Fitting an antibody to a helical face of restriction endonuclease subunit S

The site on this target, restriction endonuclease subunit S from Pleurocapsales (possibly a single domain of it), poses a mixed chemical problem. Its helices display aromatic rings and valines among polar and charged side chains, so a binder must cover greasy surface without stranding groups that need hydrogen bonds. Nothing here is measured: the structures are computed, and each effect comes from comparing modelled interfaces.

Target sequence: MGIPSEIQYIIERLNIELDYIQEQTQHGLGILKPLLNRFPNNNLLVQFYGYLNNSLFVVDVYKRRIQIIIELLQQENLSSEEIQATGEELSNLQGKTIESKIGLENIIQRLEALL

Starting antibody Fv: VH: EVQLVESGGGLIQPGGSLRLSCVVSGFTFGFFPMSWIRQAPGKGLEWVSVIGNGDLYAYADSVKGRFTISRDSSQNTLYLQMNSLRAEDTAVYYCARNFGQLDAWGQGTLVTVSS VL: DIQMTQSPSPLSASVGDRVTITCQASQDIRTDLNWYQQKPGKAPKLLIHDASSLAAGVPSRFSGSGSGTDFTFTISSLQPEDIATYYCQQGYSSPYTFGGGTKVEIK

Predicted structure:
């Protein structure tokens, strides 16, 4: 008995999106950190710094929640209610991940425009 | 300038409750993850909890279910509600900006849990 | 949980000495390793982030290196004001664990 195929598909897509968010956030920080060293009191740059750090935190939290779900689903004798609850949590994480990605892409575009 | 000021520490009996506050200034509070770190007398640093944007949070296993991190952006204040306190919760509690790279710290507030 | 093992635990050195502190993670944390200085009765201060990047205003005698599981913090020439306890901390995954600390004292 393994992880249900529909749940495994969601997990795989989530990991792809979270890896993208992490990569793009690191790219944004690469642009931002030199600018902050030159303009440490610029309110917009400080706000972007906060947003990018929050994106790294989002990736960490969501990856850990996914790992907890994977470990739960590898147990035997799970009820159908327990399996349904994990699917609902993953679907919620998908929506929040897409929301974070859209906000992040906006910030990256604005940072790239400063180059 | 960035400032973080903790308060709410004191002497409490085991099983009691305290709420710590951290008032921040000098940056836009709501854009950053915010953390609590503690240090038992004569001991090392222990990460306790972090809160990010959008009600994202994480807790150390030792406090999970007993402590609640929250914030009020209108008052620039981070909170730690501590319930069911134990002797091993005795520590100086620091608030800090960010989650991994703790780049600004408060002065700490002492919590003593003793009969 | 990622355990962080720091050595040496106490360290005595003379002014002007090169001081080296090591930190080992129980799993690969890439370069998500930070170093803090804490003086008695004070809050910790971030010195180095991402294994090797100096925080703003930190003197150049402080340096860090490493990746993966093995990390090194160096004070190239110990000054009297460097008497403190130094902590490593991983920022890779919650809980964001600290090493046990290294107290640096003058002989």
């Amino acid at each position: 008995m393994g992880i249900p195929s529909e749940i495994q598909y969601i997990i795989e897509r989530l990991n792809i999106e979270l890896d993208y968010i992490q990569e793009q956030t690191q790219h944004g920080l690469g642009i931002l950190k030199p600018l902050l060293n030159r303009f440490p009191n610029n309110n917009l740059l400080v706000q972007f710094y906060g947003y990018l750090n929050n994106s790294l935190f989002v990736v960490d939290v969501y990856k850990r929640r996914i790992q907890i779900i994977i470990e739960l689903l590898q147990q035997e004798n799970l009820s159908s209610e327990e399996i349904q609850a994990t699917g609902e949590e993953l679907s919620n994480l998908q929506g929040k991940t897409i929301e974070s990605k859209i906000g992040l892409e906006n910030i990256i575009q604005r940072l790239e425009a400063l180059l | 300038e960035v400032q973080l000021v903790e308060s709410g520490g004191g002497l409490i009996q085991p099983g009691g409750s305290l709420r710590l506050s951290c008032v921040v200034s000098g940056f836009t509070f709501g854009f950053f993850p915010m953390s609590w770190i503690r240090q038992a007398p004569g001991k090392g640093l222990e990460w306790v909890s972090v809160i990010g944007n959008g009600d994202l949070y994480a807790y150390a296993d030792s406090v999970k279910g007993r402590f609640t991190i929250s914030r009020d952006s209108s008052q620039n204040t981070l909170y730690l509600q501590m319930n069911s306190l134990r002797a091993e919760d005795t520590a100086v509690y620091y608030c800090a900006r960010n989650f991994g790279q703790l780049d600004a710290w408060g002065q700490g507030t002492l919590v003593t849990v003793s009969s | 949980d990622i355990q962080m093992t720091q050595s040496p635990s106490p360290l005595s050195a003379s002014v002007g000495d090169r001081v080296t502190i090591t930190c080992q993670a129980s799993q690969d944390i890439r370069t998500d390793l930070n170093w803090y200085q804490q003086k008695p009765g004070k809050a910790p201060k971030l010195l180095i982030h991402d294994a090797s990047s100096l925080a703003a205003g930190v003197p150049s005698r402080f340096s860090g290196s490493g990746s993966g599981t093995d990390f090194t913090f160096t004070i190239s020439s110990l000054q009297p004001e460097d008497i403190a306890t130094y902590y490593c901390q991983q920022g890779y995954s919650s809980p964001y664990t600290f090493g046990g600390g290294t107290k640096v004292e003058i002989k």

HC and LC mark the antibody's heavy and light chains, and residues without a prefix belong to the target. Numbering runs sequentially along each chain. Each variant is built on the current lead and compared with it, beginning with the starting design.

HC N98, in CDR-H3, rests against N53. Is HC N98W predicted to weaken binding? Yes, greatly. No reliable pose emerges, perhaps because the indole is too large for the space beside the helix.

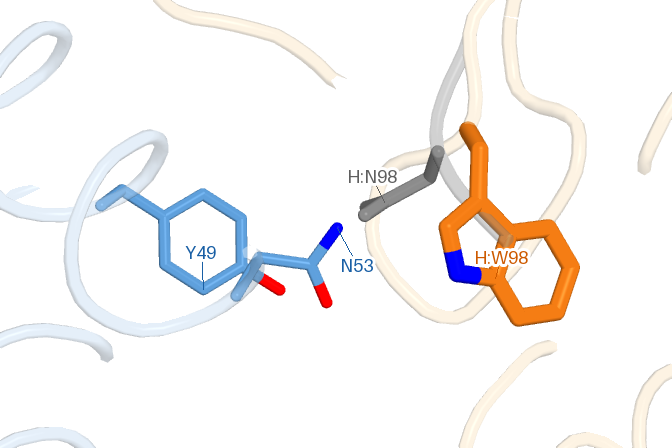
HC N98W near target Y49 and N53, with the old side chain gray, the new one orange and target residues blue. The close-ups each come from a single predicted structure, whose polar contacts are dashed; the description keeps to bonds found in a majority of the models.

HC G52 grazes N54 and F57, HC R97 grazes Y49, and HC N98 lies on N53. Do HC G52V, R97N and N98L leave predicted affinity intact? No, it drops steeply. The binder cannot be placed with confidence, and any of the edits could be responsible.

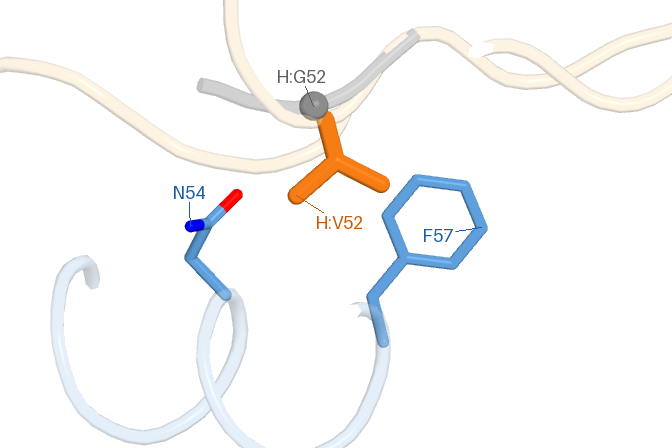
HC G52V laid onto the earlier pose, beside target N54 and F57.

HC R97 makes only that glancing contact with Y49. Does HC R97Q alone strengthen, weaken or preserve binding? It weakens it sharply, by this estimate, leaving the pose uncertain. So slight a contact does not explain the loss; the arginine may support the shape of CDR-H3.

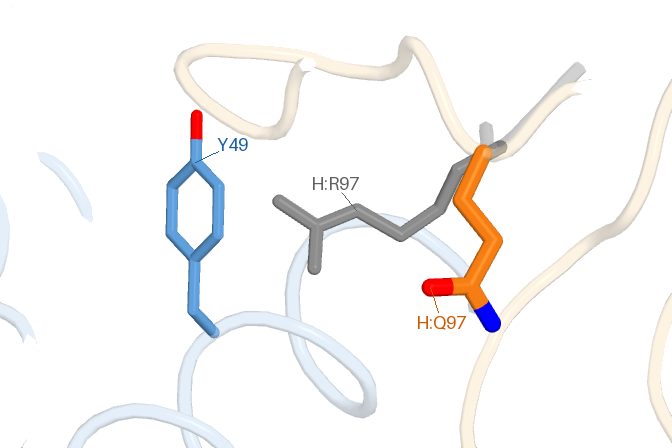
HC R97Q near target Y49.

LC R30, in CDR-L1, brushes Q22. True or false: LC R30Q would boost affinity? False; predicted affinity stays about level, and the lead is retained. The glutamine makes no lasting contact, suggesting that this position is peripheral.

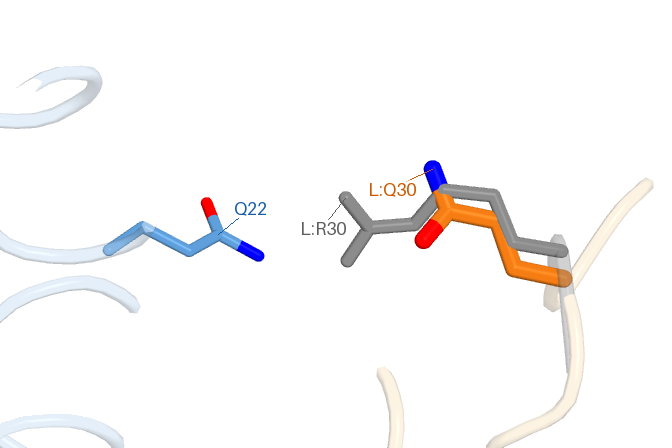
LC R30Q near target Q22.

HC P33 sits on N53 and N54, HC V50 on F57, and LC R30 just reaches Q22. If the budget covers only improvements, do HC P33A, HC V50L and LC R30Y qualify? They don't; predicted binding falls far, with no dependable pose. Reshaping two central contacts at once may spoil the fit.

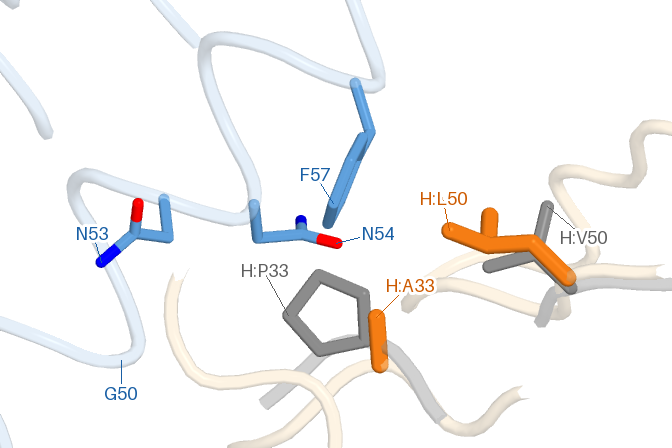
HC P33A and V50L with target G50, N53, N54 and F57.

In CDR-H1, HC F31 covers Q47 and G50, and HC P33 covers N53 and N54. In CDR-H2, HC N53 makes a backbone hydrogen bond with N54. What do HC F31V, P33V and N53L do to complex formation? They are predicted to favor it, and this variant becomes the current lead. HC V31 meets Y51, HC V33 meets N54 and F57, and HC L53 keeps the backbone bond while leaning on Y51 and N54. Aliphatic groups plausibly suit these rings, though the credit cannot be divided.

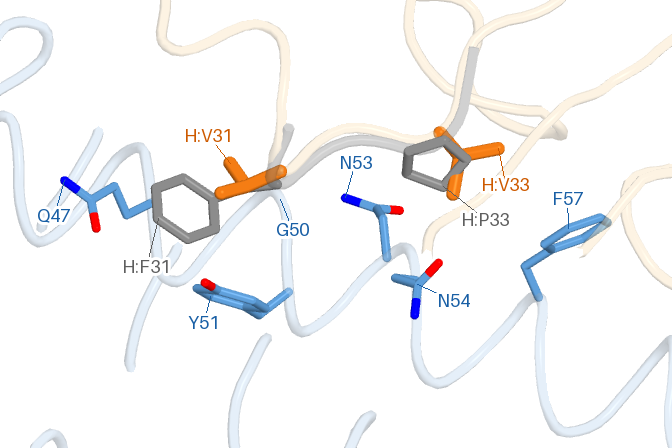
HC F31V and P33V with target Q47, G50, Y51, N53, N54 and F57.

HC L53 now contacts Y51 and N54, HC Q101 hydrogen-bonds to K33, and LC Y96 both touches and hydrogen-bonds to D60. Do HC L53S, HC Q101Y and LC Y96A make a weaker binder? Yes, much weaker in the prediction, with no trustworthy pose. Altering polar anchors on both chains may cost too much.

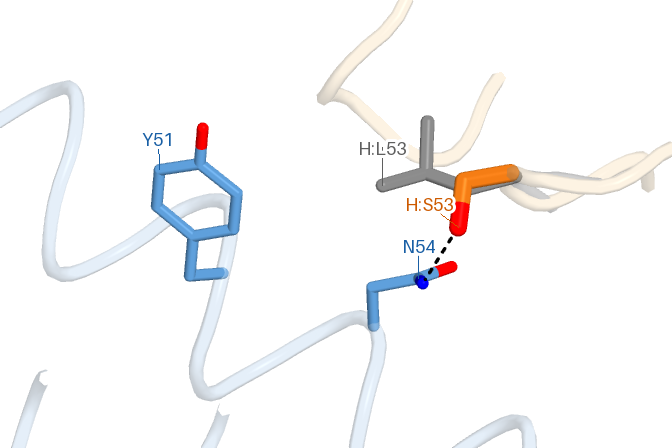
HC L53S beside target Y51 and N54.

HC V33 lies on N54 and F57. In CDR-L3, LC Y92 skims D60 and LC S94 hydrogen-bonds to D60 and R64. Does affinity survive HC V33P, LC Y92F and LC S94R? No, predicted affinity plunges and the pose is unresolved. An arginine near R64 could be repelled, but that edit is not isolated.

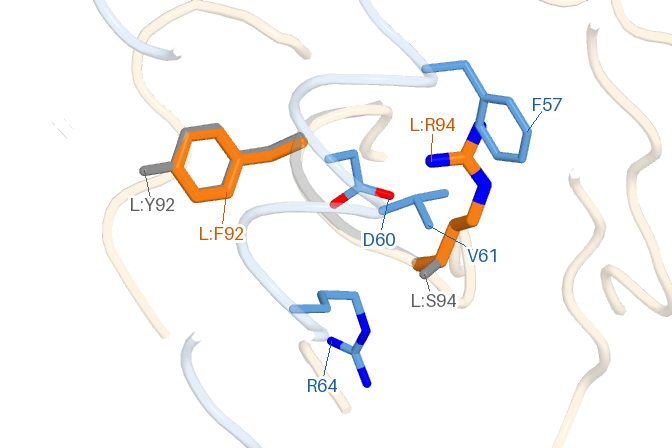
LC S94R and Y92F laid onto the earlier pose, with target F57, D60, V61 and R64.

HC V31 touches Y51, HC R97 grazes Y49, and HC F99 lies against L56 and F57. What is the best estimate for HC V31M, R97E and F99V? Binding weakens greatly. HC M31 finds no stable partner, HC E97 only skims N53, and HC V99 settles on N53. HC V33 also leaves F57, so uncovering that ring may contribute.

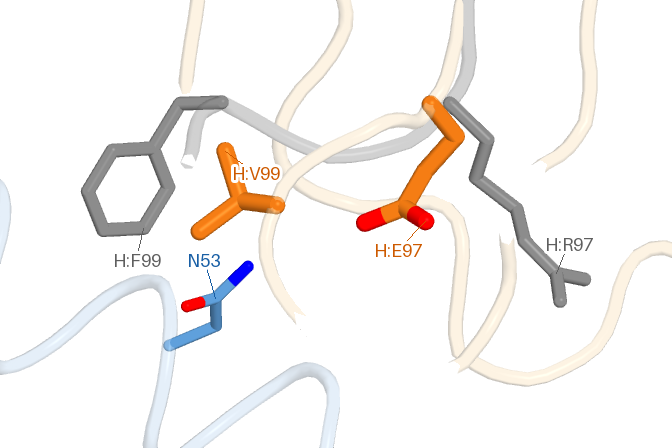
HC F99V and R97E near target N53, with the old binder laid onto the new pose.

LC S94 bonds to D60 and R64 through backbone and side chain. True or false: LC S94Y alone would raise affinity? False; predicted affinity goes far down, and no convincing pose remains. In this lead, tyrosine probably cannot fit while keeping the serine's hydrogen bonds.

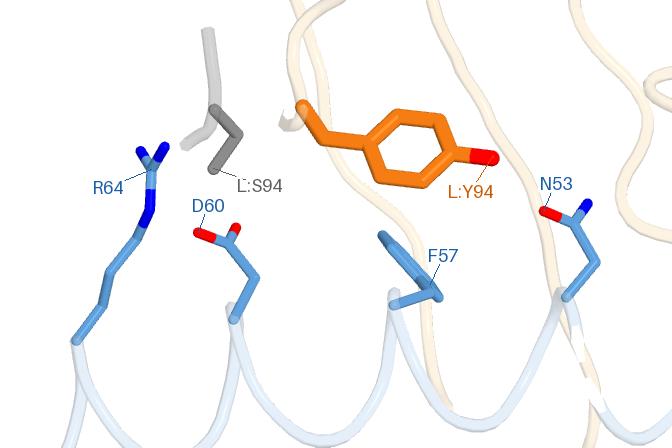
LC S94Y with target N53, F57, D60 and R64.

HC L53 rests on Y51 and N54, while LC S93 and LC Y96 hydrogen-bond to D60. Would HC L53R, LC S93D and LC Y96E earn a place among improvements? No; predicted binding drops heavily, without a credible pose. Two new carboxylates facing D60 are a likely source of repulsion.

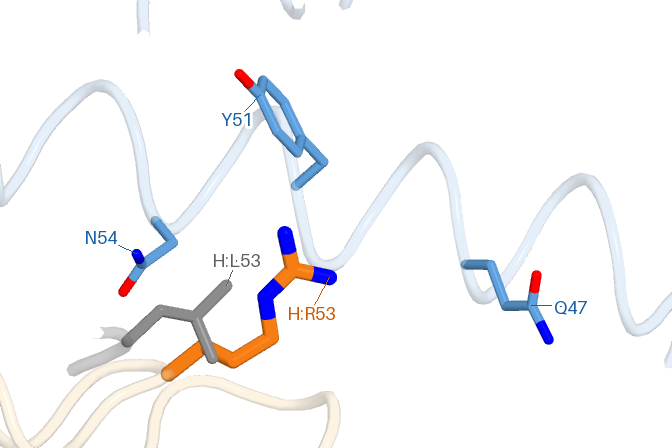
HC L53R with target Q47, Y51 and N54.

HC N98 bonds to Y49 and touches N53, HC F99 covers L56 and F57, and LC Y96 bonds to D60. How do HC N98S, HC F99Y and LC Y96R affect complex formation? It is predicted to be disfavored. LC R96 forms a salt bridge with D60 and HC Y99 hydrogen-bonds to it, but LC S93 and S94 lose side-chain bonds there, and HC S98 scarcely reaches Y49 or N53. The new partners seem to displace the old ones.

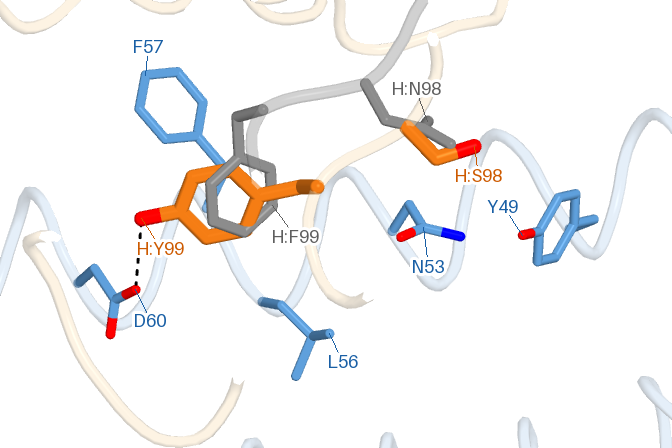
HC F99Y and N98S with target Y49, N53, L56, F57 and D60.

HC F27 brushes V46, HC I51 brushes F57, and HC L53 contacts Y51 and N54. Do HC F27M, I51V and L53V weaken the binder? Yes, severely, as modelled. HC M27 has no steady contact, HC V51 still brushes F57, and HC V53 keeps N54 but loses Y51. HC F99 also slips off F57. These changes do not clearly explain so large a drop; the loops' internal support may suffer.

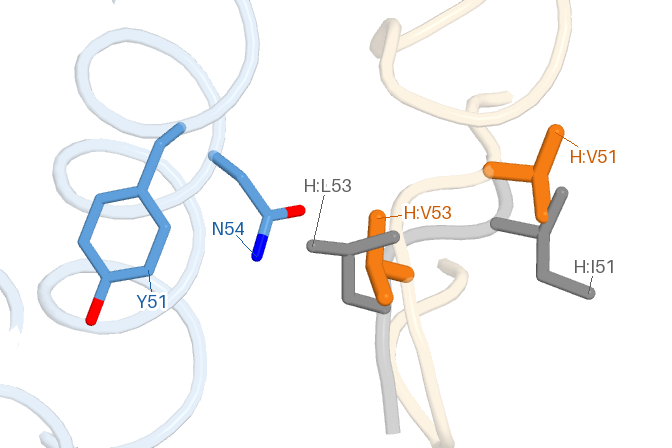
HC L53V and I51V with target Y51 and N54.

In CDR-H2, HC L56 covers F57, V58 and Y62, while HC A58 has no regular partner. LC S94 bonds to D60 and R64. Do HC L56A, HC A58L and LC S94Y leave affinity as it is? No, predicted affinity increases, and this variant becomes the current lead. The pose shifts: HC A56 sits on F57, V58 and V61, HC L58 reaches F57, V61 and R64, and LC Y94 lies on F57 with a backbone bond to R64. Since LC S94Y does badly alone, the heavy-chain edits probably allow a fit that accommodates it.

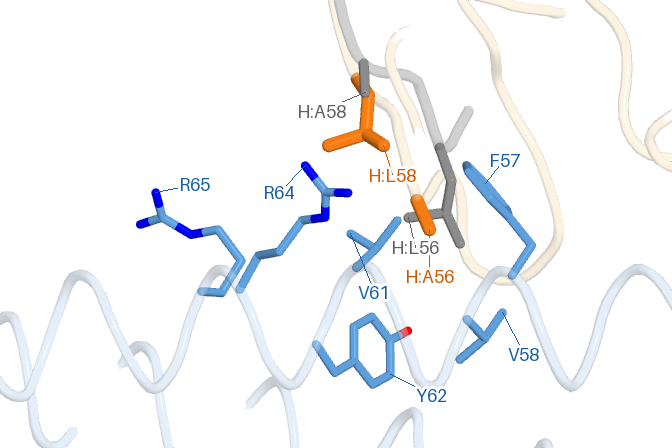
HC L56A and A58L with target F57, V58, V61, Y62, R64 and R65.

HC F32 covers V46, Q47 and G50, HC A56 touches F57, V58 and V61, and HC F99 now lies on Y49, G50 and N53. Do HC F32L, A56F and F99R strengthen, weaken or preserve binding? They weaken it greatly, by this estimate, and the pose becomes unreliable. Rings likely suit the flat surface at G50, and HC F56 may crowd the helix.

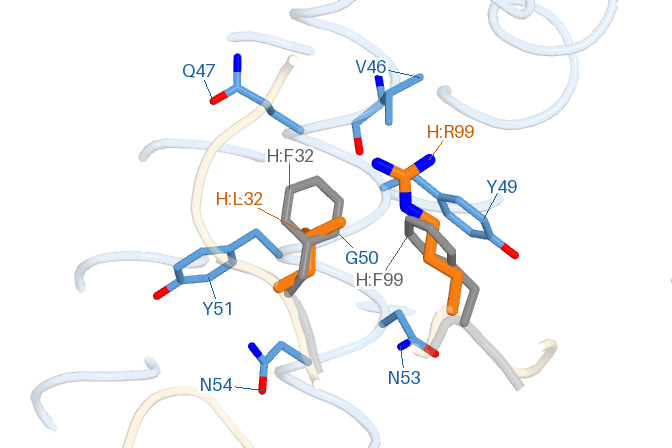
HC F99R and F32L laid onto the earlier pose, with target V46, Q47, Y49, G50, Y51, N53 and N54.

HC V33 contacts N54 and F57, HC L53 contacts Y51 and N54, and HC Y57 skims F57 and V61. True or false: HC V33L, L53S and Y57T would boost affinity? False; predicted affinity is roughly level, so the lead stands. HC L33 and T57 keep the same partners, while HC S53 trades packing for another hydrogen bond to N54, which may compensate.

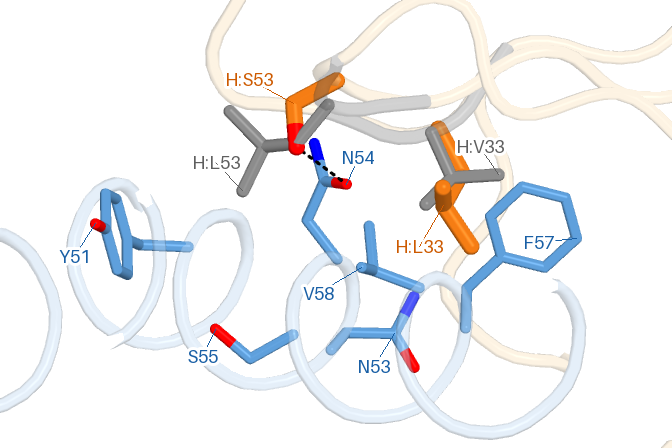
HC L53S and V33L with target Y51, N53, N54, S55, F57 and V58.

HC T28 hydrogen-bonds to Q47, HC F32 covers V46, Q47 and G50, and HC L58 meets F57, V61 and R64. Do HC T28S, F32L and L58K qualify as an improvement? They don't; predicted binding falls sharply, with no secure pose. Lysine beside R64 and the loss of a ring over G50 are both plausible causes.

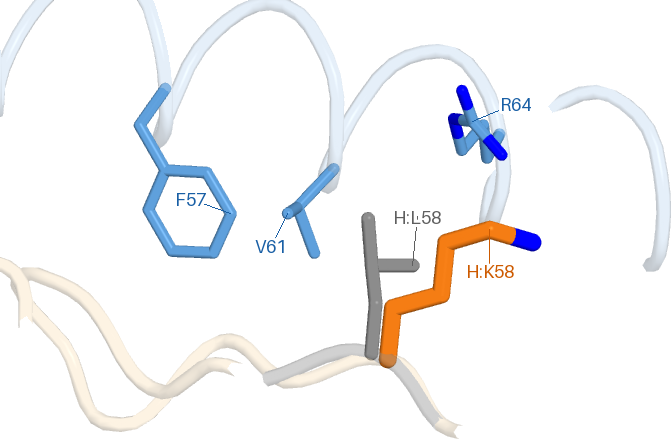
HC L58K laid onto the earlier pose, with target F57, V61 and R64.

HC G54, in CDR-H2, only grazes Y62. What does HC G54F do to complex formation? It is predicted to favor it, and this variant becomes the current lead. HC F54 nestles against Y51, V58, E99 and S100 and makes a backbone hydrogen bond with Y62. This single edit carries the gain, probably by filling space that glycine leaves empty.

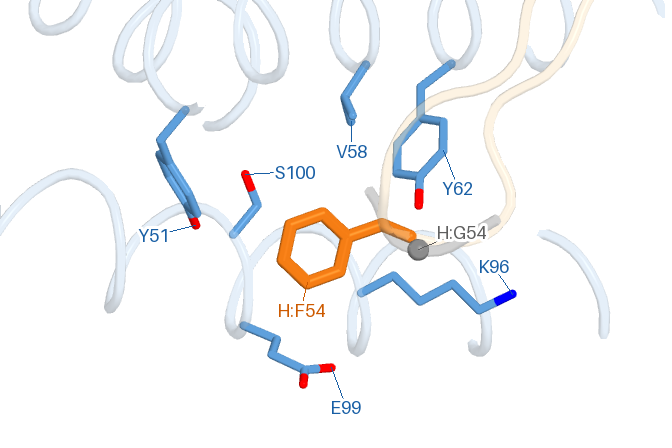
HC G54F with target Y51, V58, Y62, K96, E99 and S100.

The best design overall carries HC F31V, P33V, N53L, G54F, L56A and A58L with LC S94Y. It is predicted to bind far better than the start, with a confidently modelled interface.

Final sequence: VH: EVQLVESGGGLIQPGGSLRLSCVVSGFTFGVFVMSWIRQAPGKGLEWVSVIGLFDAYLYADSVKGRFTISRDSSQNTLYLQMNSLRAEDTAVYYCARNFGQLDAWGQGTLVTVSS VL: DIQMTQSPSPLSASVGDRVTITCQASQDIRTDLNWYQQKPGKAPKLLIHDASSLAAGVPSRFSGSGSGTDFTFTISSLQPEDIATYYCQQGYSYPYTFGGGTKVEIK

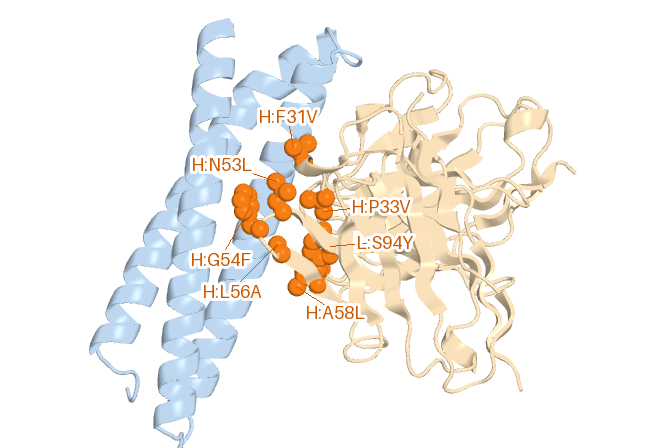
The final complex, with the target pale blue, the binder pale orange and side chains that differ from the start as orange spheres.

What does this target want? The predictions favor a nonpolar cluster around F57, supplied by HC V33, V50, A56 and L58 and LC Y94, with the last three introduced together. They favor aromatic rings at HC 32 and 99 over G50, and at HC 54 between Y51 and V58. Backbone bonds from HC V31 and L53 to N54, and from HC N98 to N53, secure the middle, while HC D55 pairs with R65 and K96. HC 33 and 53 allow some variation, and LC 30 accepts glutamine.

The predictions argue against replacing HC R97 or putting tryptophan at HC 98. Less certainly, since those edits come in groups, they discourage acids facing D60, positive charges beside R64, and removing the rings over G50.